Reading a minibinder against ribonuclease VapC, one mutation at a time

The target is ribonuclease VapC: MIVADTNVVSELMKDRPDPGVLTWAAALDQSEVTISVVTVQEIERGLSRLPAGRRQRTLTGRWHQVLEAYADTILVYDVPAAQAAATVLVHREKAGRPIALADAEIAGTCVSQDAALATRNTTDFTGIPGLTLIDPFA

The starting binder is: LSKRDEAKLGIKAYIYAGKWKAMVNENPKYSKAEKKRLRQYYINQIYEAAEDFGVTDPKEQERIVREAFKAIQ

Predicted complex (target, then binder):
């Protein structure tokens, strides 16, 4: 199972997505991919910040199609995910490489579910125990 | 076709159309004739995806293609 993080989902919603990300997404089995509820929050927040207009409506339409496609498989931020996220936060603090809260929550979700994380920012997640990383931009 | 499966197929079709746009249509190495021929290759990928979802009606397949190419404009 692969969790696409917020920057991967956002890239695919753009008018001109990165060709490498498109090639990666075209090769995916739809049953192998999902998103975290943390990504739902981040994308909803980003859309709510846009001025009303054509761009907001276009991106909202694309996003609602993603939600409809994956609604039954979206990974919740439950107790096991939160416990894993706390471990990630402390691990990174002790290493002198603090991680943003949302990134730790997504990483903890992936670790608790034994899921790989697809992200542009693989260097932000290196060294997290039990986390497999995929870079669709590579 | 459930609403979820229709949404998944729509995303897949959008990705294939987007791939043609980014890798072929906007690439100056391809002639106009090559761009048109390669567009049909990606349309055929959308037809294959539609059949994998059980959408075999040619009118519905053509609608999915039109909507995907409209969405990438």

None of these binders was made or tested in a lab, so every structure and binding outcome here is a prediction.

1. Does the R4K candidate outperform the starting binder? No, they are predicted to bind about equally well. In the binder's first helix, R4 rests against target D72, while the lysine forms a salt bridge with D72 and touches target A69. Both side chains are long and positive, which probably makes either a reasonable partner for the aspartate. The starting binder remains the parent sequence, the one on which the next mutation is made.

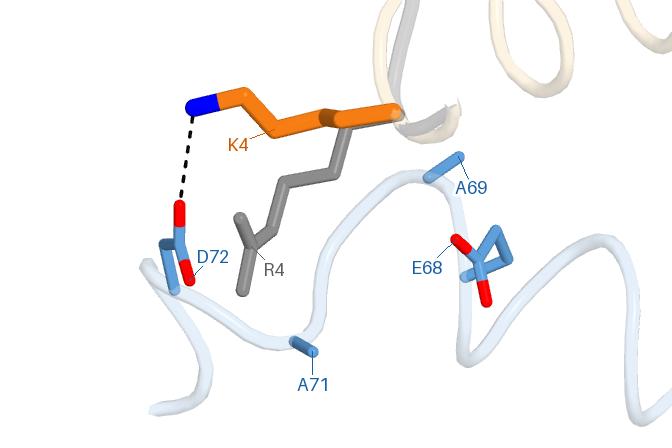
R4K near target E68, A69, A71 and D72, with the old side chain in gray, the new one in orange and target residues in blue. Each close-up shows one of several predicted models, with close polar atoms joined by dashes; the discussion ignores those that don't recur across predictions.

2. Would K12L hurt how this binder sticks to the target? Yes, it is predicted to hurt. Binder K12, in the first helix, hydrogen bonds to the backbone of target A26 and L28, which a leucine side chain cannot do. That loss is a plausible cause, though the candidate cannot be placed reliably on the target. Lysine stays.

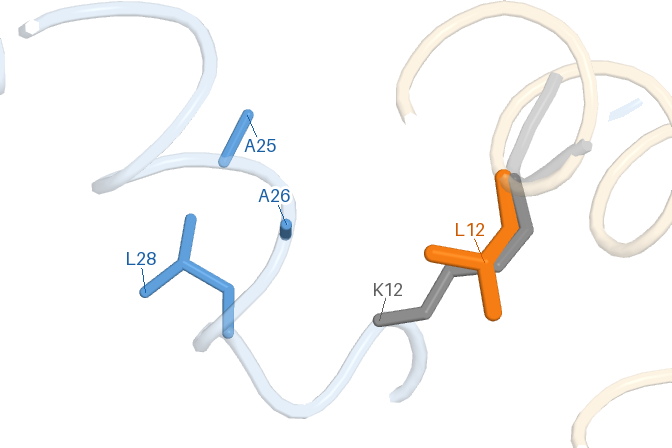
K12L beside target A25, A26 and L28.

3. What happens to binding with Y14V? It likely goes down. From the first helix, binder Y14 hydrogen bonds to the backbone of target L12 and K14 and lies against target R62. The candidate's binding arrangement is uncertain, but valine has neither the hydroxyl nor the broad ring that these contacts seem to need. The parent sequence keeps its tyrosine.

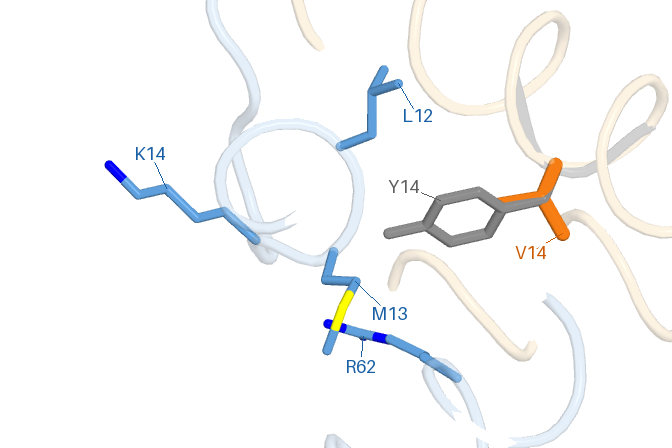
Y14V with target L12, M13, K14 and R62.

4. Is it true that the A22V candidate binds more poorly than the parent sequence? No, it is predicted to bind more strongly. The first-helix alanine only grazes target P17, P19 and L22, whereas valine settles against target R16, P19 and L22. Binder M23 also gains contact with target P19. The extra methyl groups appear to fill space that alanine leaves empty, and A22V is carried forward.

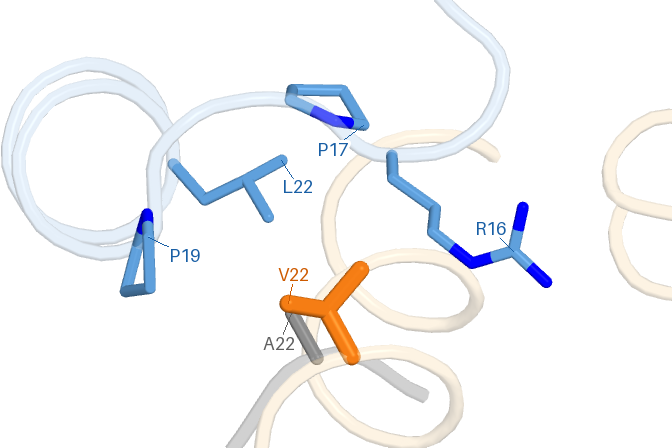
A22V among target R16, P17, P19 and L22.

5. Does I15R strengthen or weaken the complex? It is predicted to weaken it greatly. Binder I15, midway along the first helix, sits against target A25 and A26. No dependable model of the new complex emerges, but two alanines offer little to offset arginine's charge, so a long, charged side chain probably suits this nonpolar spot badly. Isoleucine is retained.

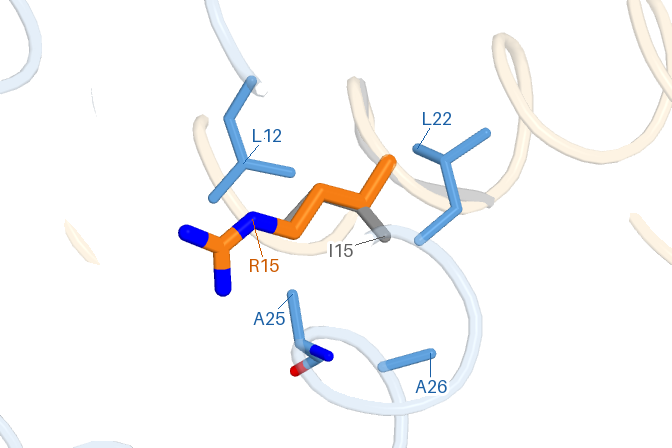
I15R laid onto the parent's pose, with target L12, L22, A25 and A26.

6. Does the K8E candidate outperform the parent sequence at binding? No, it is expected to fall far short. Binder K8 leans on target A69 from the first helix, and where the glutamate would sit is unclear. The mutation reverses a charge near target E68 and D72, so repulsion is a reasonable guess, though the alanine contact alone does not explain the drop. K8 stays.

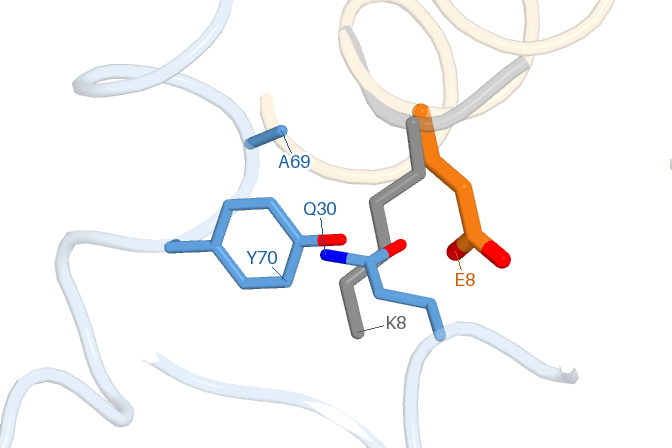
K8E near target Q30, A69 and Y70.

7. Would G18Y hurt the binder's hold on the target? Yes, the predicted damage is large. Binder G18, in the first helix, only brushes target L22, which might suggest room to spare. With tyrosine there, however, the binder has no trustworthy placement. A large, rigid ring may simply not fit the gap, and the mutation is dropped.

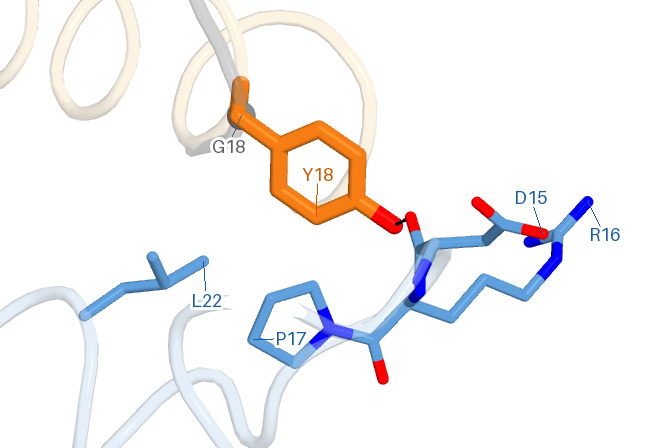
G18Y beside target D15, R16, P17 and L22.

8. What happens to binding in the K19A candidate? It likely falls. Binder K19 lies against target L22 from the first helix, and alanine hardly reaches that leucine. Binder Y14 also loses its hydrogen bond to the backbone of target L12. Lysine has a long hydrocarbon stem beneath its charge, and trimming it plausibly removes useful packing. The parent sequence is unchanged.

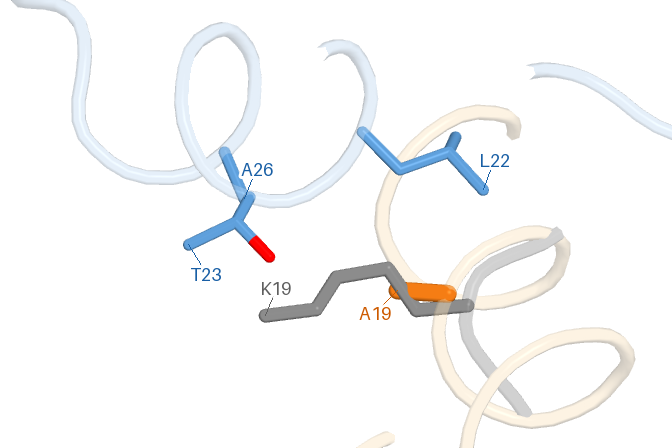
K19A with target L22, T23 and A26.

9. Is it fair to expect poorer binding from E26S than from the parent sequence? No, the prediction is stronger binding. In the first helix, binder E26 packs and forms a salt bridge with target R16. Serine makes a hydrogen bond to that arginine instead, and the backbone of binder Q73 gains one to target R62. The smaller residue may let the binder settle more favorably, though the contacts do not fully explain why this beats a salt bridge. E26S joins A22V in the parent sequence.

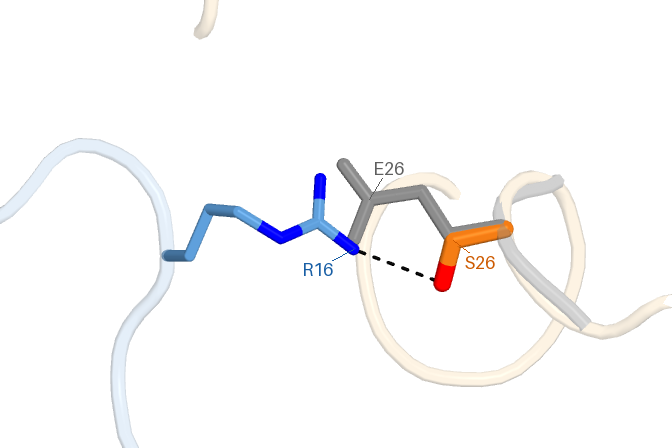
E26S next to target R16.

10. Does K19L strengthen or weaken the complex? It is predicted to weaken it. Leucine touches target L22 just as lysine does. Elsewhere, binder Y14 gains a hydrogen bond to the backbone of target K14 and binder I15 reaches target L22, while binder Q73 loses its bond to target R62. This mixed exchange gives no clear explanation, but with alanine also faring worse, lysine's length or charge may matter. K19 is kept.

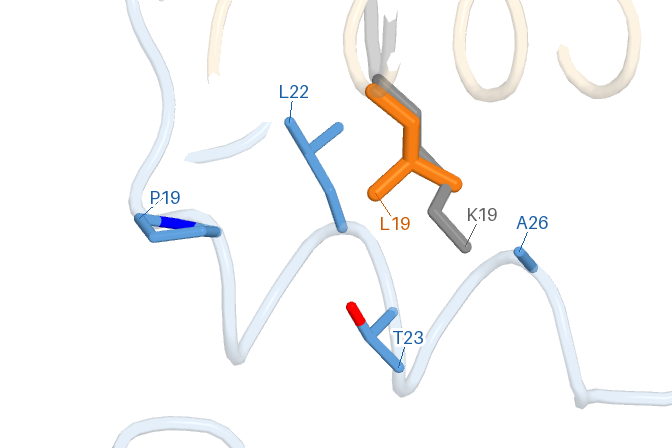
K19L near target P19, L22, T23 and A26.

11. Does the K12G candidate bind better than the parent sequence? No, it is predicted to bind far worse. Glycine removes the side chain that hydrogen bonds to the backbone of target A26 and L28, and the resulting complex is too uncertain to read. Glycine also tends to loosen helices, which could add to the cost. The mutation is set aside.

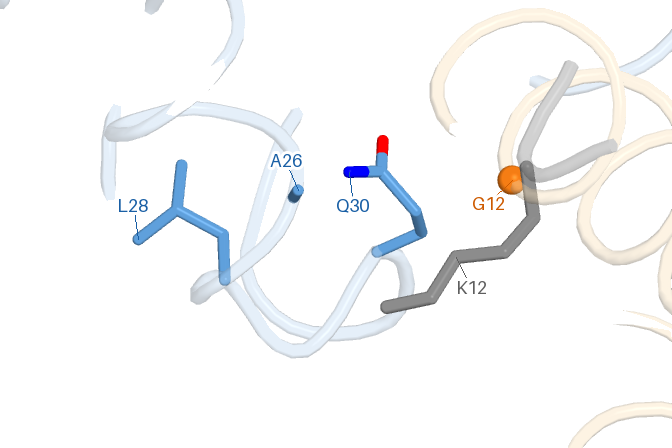
K12G with target A26, L28 and Q30.

12. Would A71E hurt how the binder sticks? Yes, it is expected to. Binder A71, in the third helix, hydrogen bonds through its backbone to target R62, whereas the glutamate forms a salt bridge with target R16. Binder Y14 trades its hydrogen bond to target L12 for bonds to target K14 and R62, and binder I72 meets target T58. Binder K12 and K21 lose their bonds to the backbone of target A26 and D15, respectively. The new charge pair seems to come with a costly shift of the interface, so alanine stays.

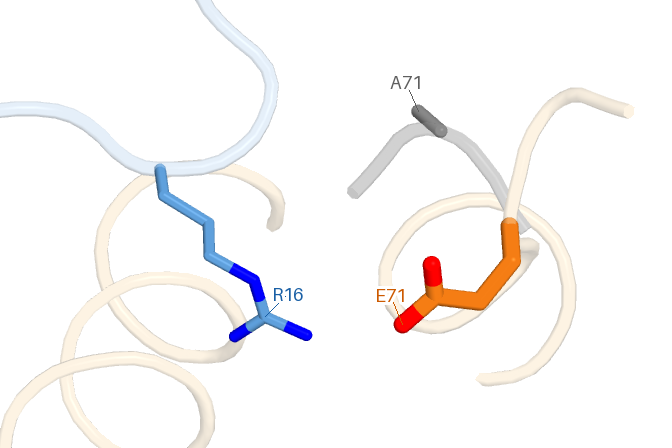
A71E and target R16, with the old binder laid onto the new pose.

13. What does K12F do to binding? It likely lowers it sharply. Phenylalanine has bulk but no side-chain donor for the backbone of target A26 and L28, and the candidate finds no convincing position on the target. With leucine, glycine and phenylalanine all falling short, lysine's charged tip looks more important than size alone. K12 remains.

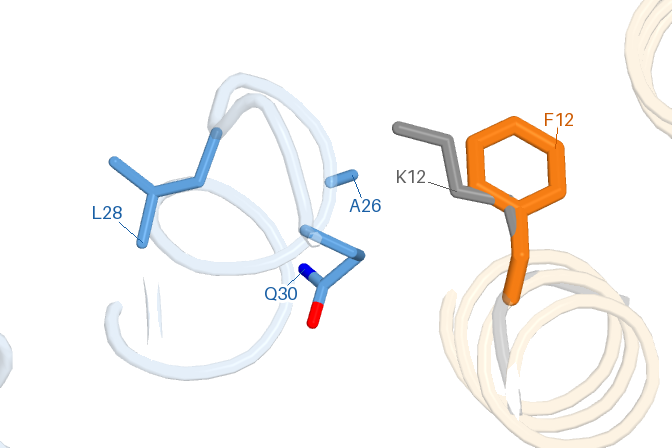
K12F beside target A26, L28 and Q30.

14. Is it true that G18I binds more poorly than the parent sequence? Yes, that is the prediction. Isoleucine presses against target D15, P17 and L22, where glycine makes almost no contact. Yet binder Y14 and K21 lose their hydrogen bonds to the backbone of target L12 and D15, and binder V22 comes away from target P19. The branched side chain may be wedging its neighbors off the target, and it is not kept.

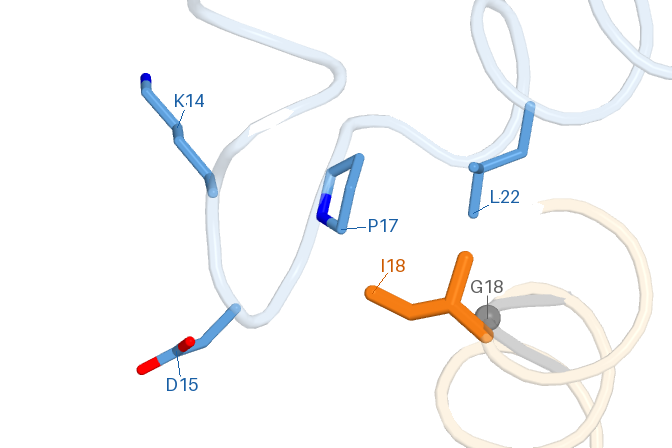
G18I among target K14, D15, P17 and L22.

15. Does K21R strengthen or weaken the complex? It likely weakens it. Binder K21, in the first helix, hydrogen bonds to the backbone of target D15. Arginine loses that bond and brings its positive charge close to target R16, where repulsion probably counts against it. Binder Y16 gains contact with target A26, but binder Y14 and Q73 lose their bonds to target L12 and R62. The parent sequence keeps lysine.

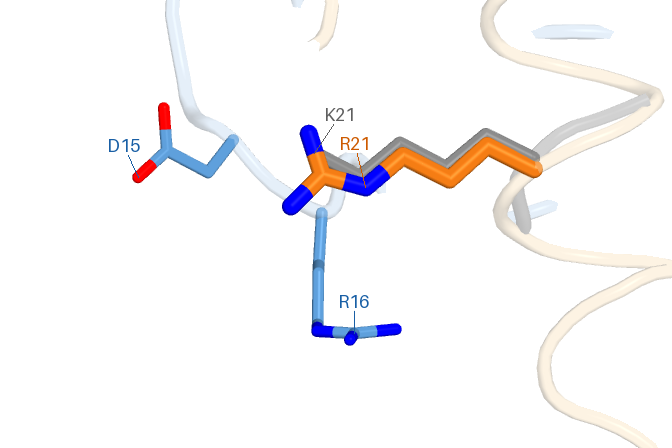
K21R near target D15 and R16.

16. Does the G18Q candidate outperform the parent sequence? Yes, it is predicted to bind better. Where glycine only skims target L22, glutamine lies against target P17 and L22 and hydrogen bonds to the backbone of target K14 and D15. Binder R4 gains a bond to the backbone of target E68, although binder V22 loses its packing with target P19 and binder Q73 its bond to target R62. A flexible side chain with an amide tip seems to suit this target loop in a way that tyrosine and isoleucine do not. G18Q is carried forward.

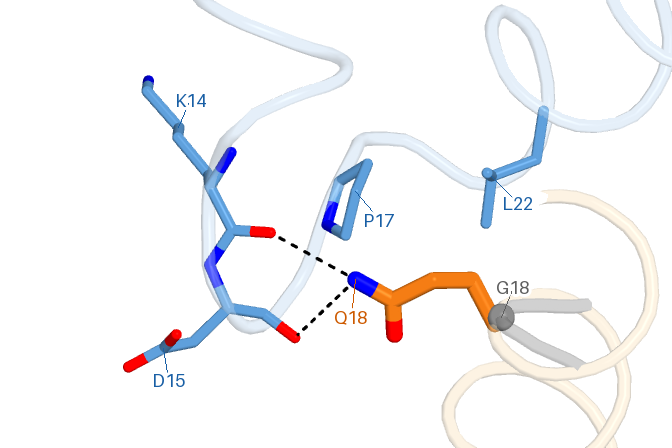
G18Q with target K14, D15, P17 and L22.

17. Would V22S hurt the binder's grip? Yes, it is predicted to. Binder V22 is snug against target R16 and L22, while serine makes only glancing contact with those residues and target P17. This echoes the original alanine and suggests that the position benefits from valine's nonpolar bulk. Valine stays.

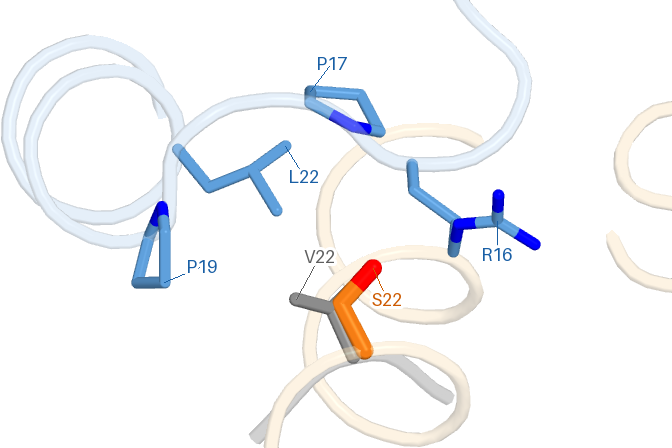
V22S beside target R16, P17, P19 and L22.

18. What happens to binding with Q18L? It likely goes down. Leucine keeps the packing against target P17 and L22 but cannot hydrogen bond to the backbone of target K14 and D15. Binder R4 and Y14 also lose their bonds to the backbone of target E68 and L12, and Y14 swaps packing for a hydrogen bond at target R62. New contacts from binder K12 to target L28 and binder Y16 to target A26 apparently do not compensate. Glutamine's polar tip seems to be its advantage, and Q18 is retained.

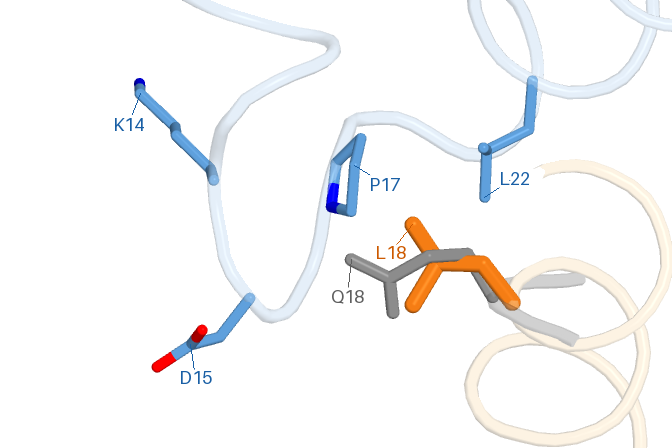
Q18L among target K14, D15, P17 and L22.

The best design overall is G18Q/A22V/E26S. It is predicted to bind far better than the starting binder, and its interface is modelled with confidence.

Its sequence is: LSKRDEAKLGIKAYIYAQKWKVMVNSNPKYSKAEKKRLRQYYINQIYEAAEDFGVTDPKEQERIVREAFKAIQ

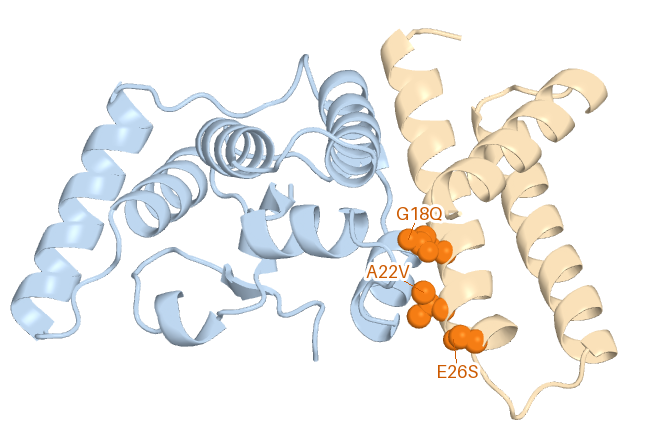
The whole final complex, with the target in pale blue, the binder in pale orange and the side chains changed by G18Q/A22V/E26S as orange spheres.

So what does VapC want from a binder? The predictions favor one helix that combines nonpolar packing with hydrogen bonds to exposed target backbone. Binder Y14, Q18 and K21 supply those bonds along target L12, K14 and D15, so these positions call for long side chains with a donor at the tip. Binder I15 and V22 favor medium-sized nonpolar side chains, the first against target A25 and A26, the second against target R16 and L22. Binder A7, I11 and M23 add further packing, though no candidate varies them, and A71 contributes a backbone bond to target R62 from the third helix.

Near target E68 and D72, the predictions favor positive charge, with arginine or lysine at binder position 4 and lysine at 8. They also prefer lysine at binder positions 12 and 19 and serine over glutamate at 26, although K12 and S26 show no clear contact in the final model, leaving their roles less certain.

The changes to avoid in the binder, by these predictions, are arginine at 15, glutamate at 8 or 71, small side chains at 14, 19 or 22, and giving up lysine at 12. Position 18 is poorly served by a bulky ring or a purely nonpolar side chain, and arginine at 21 appears to sit too close to target R16. An added contact is worth judging by what it does to the rest of the interface, especially the hydrogen bonds to the target's backbone.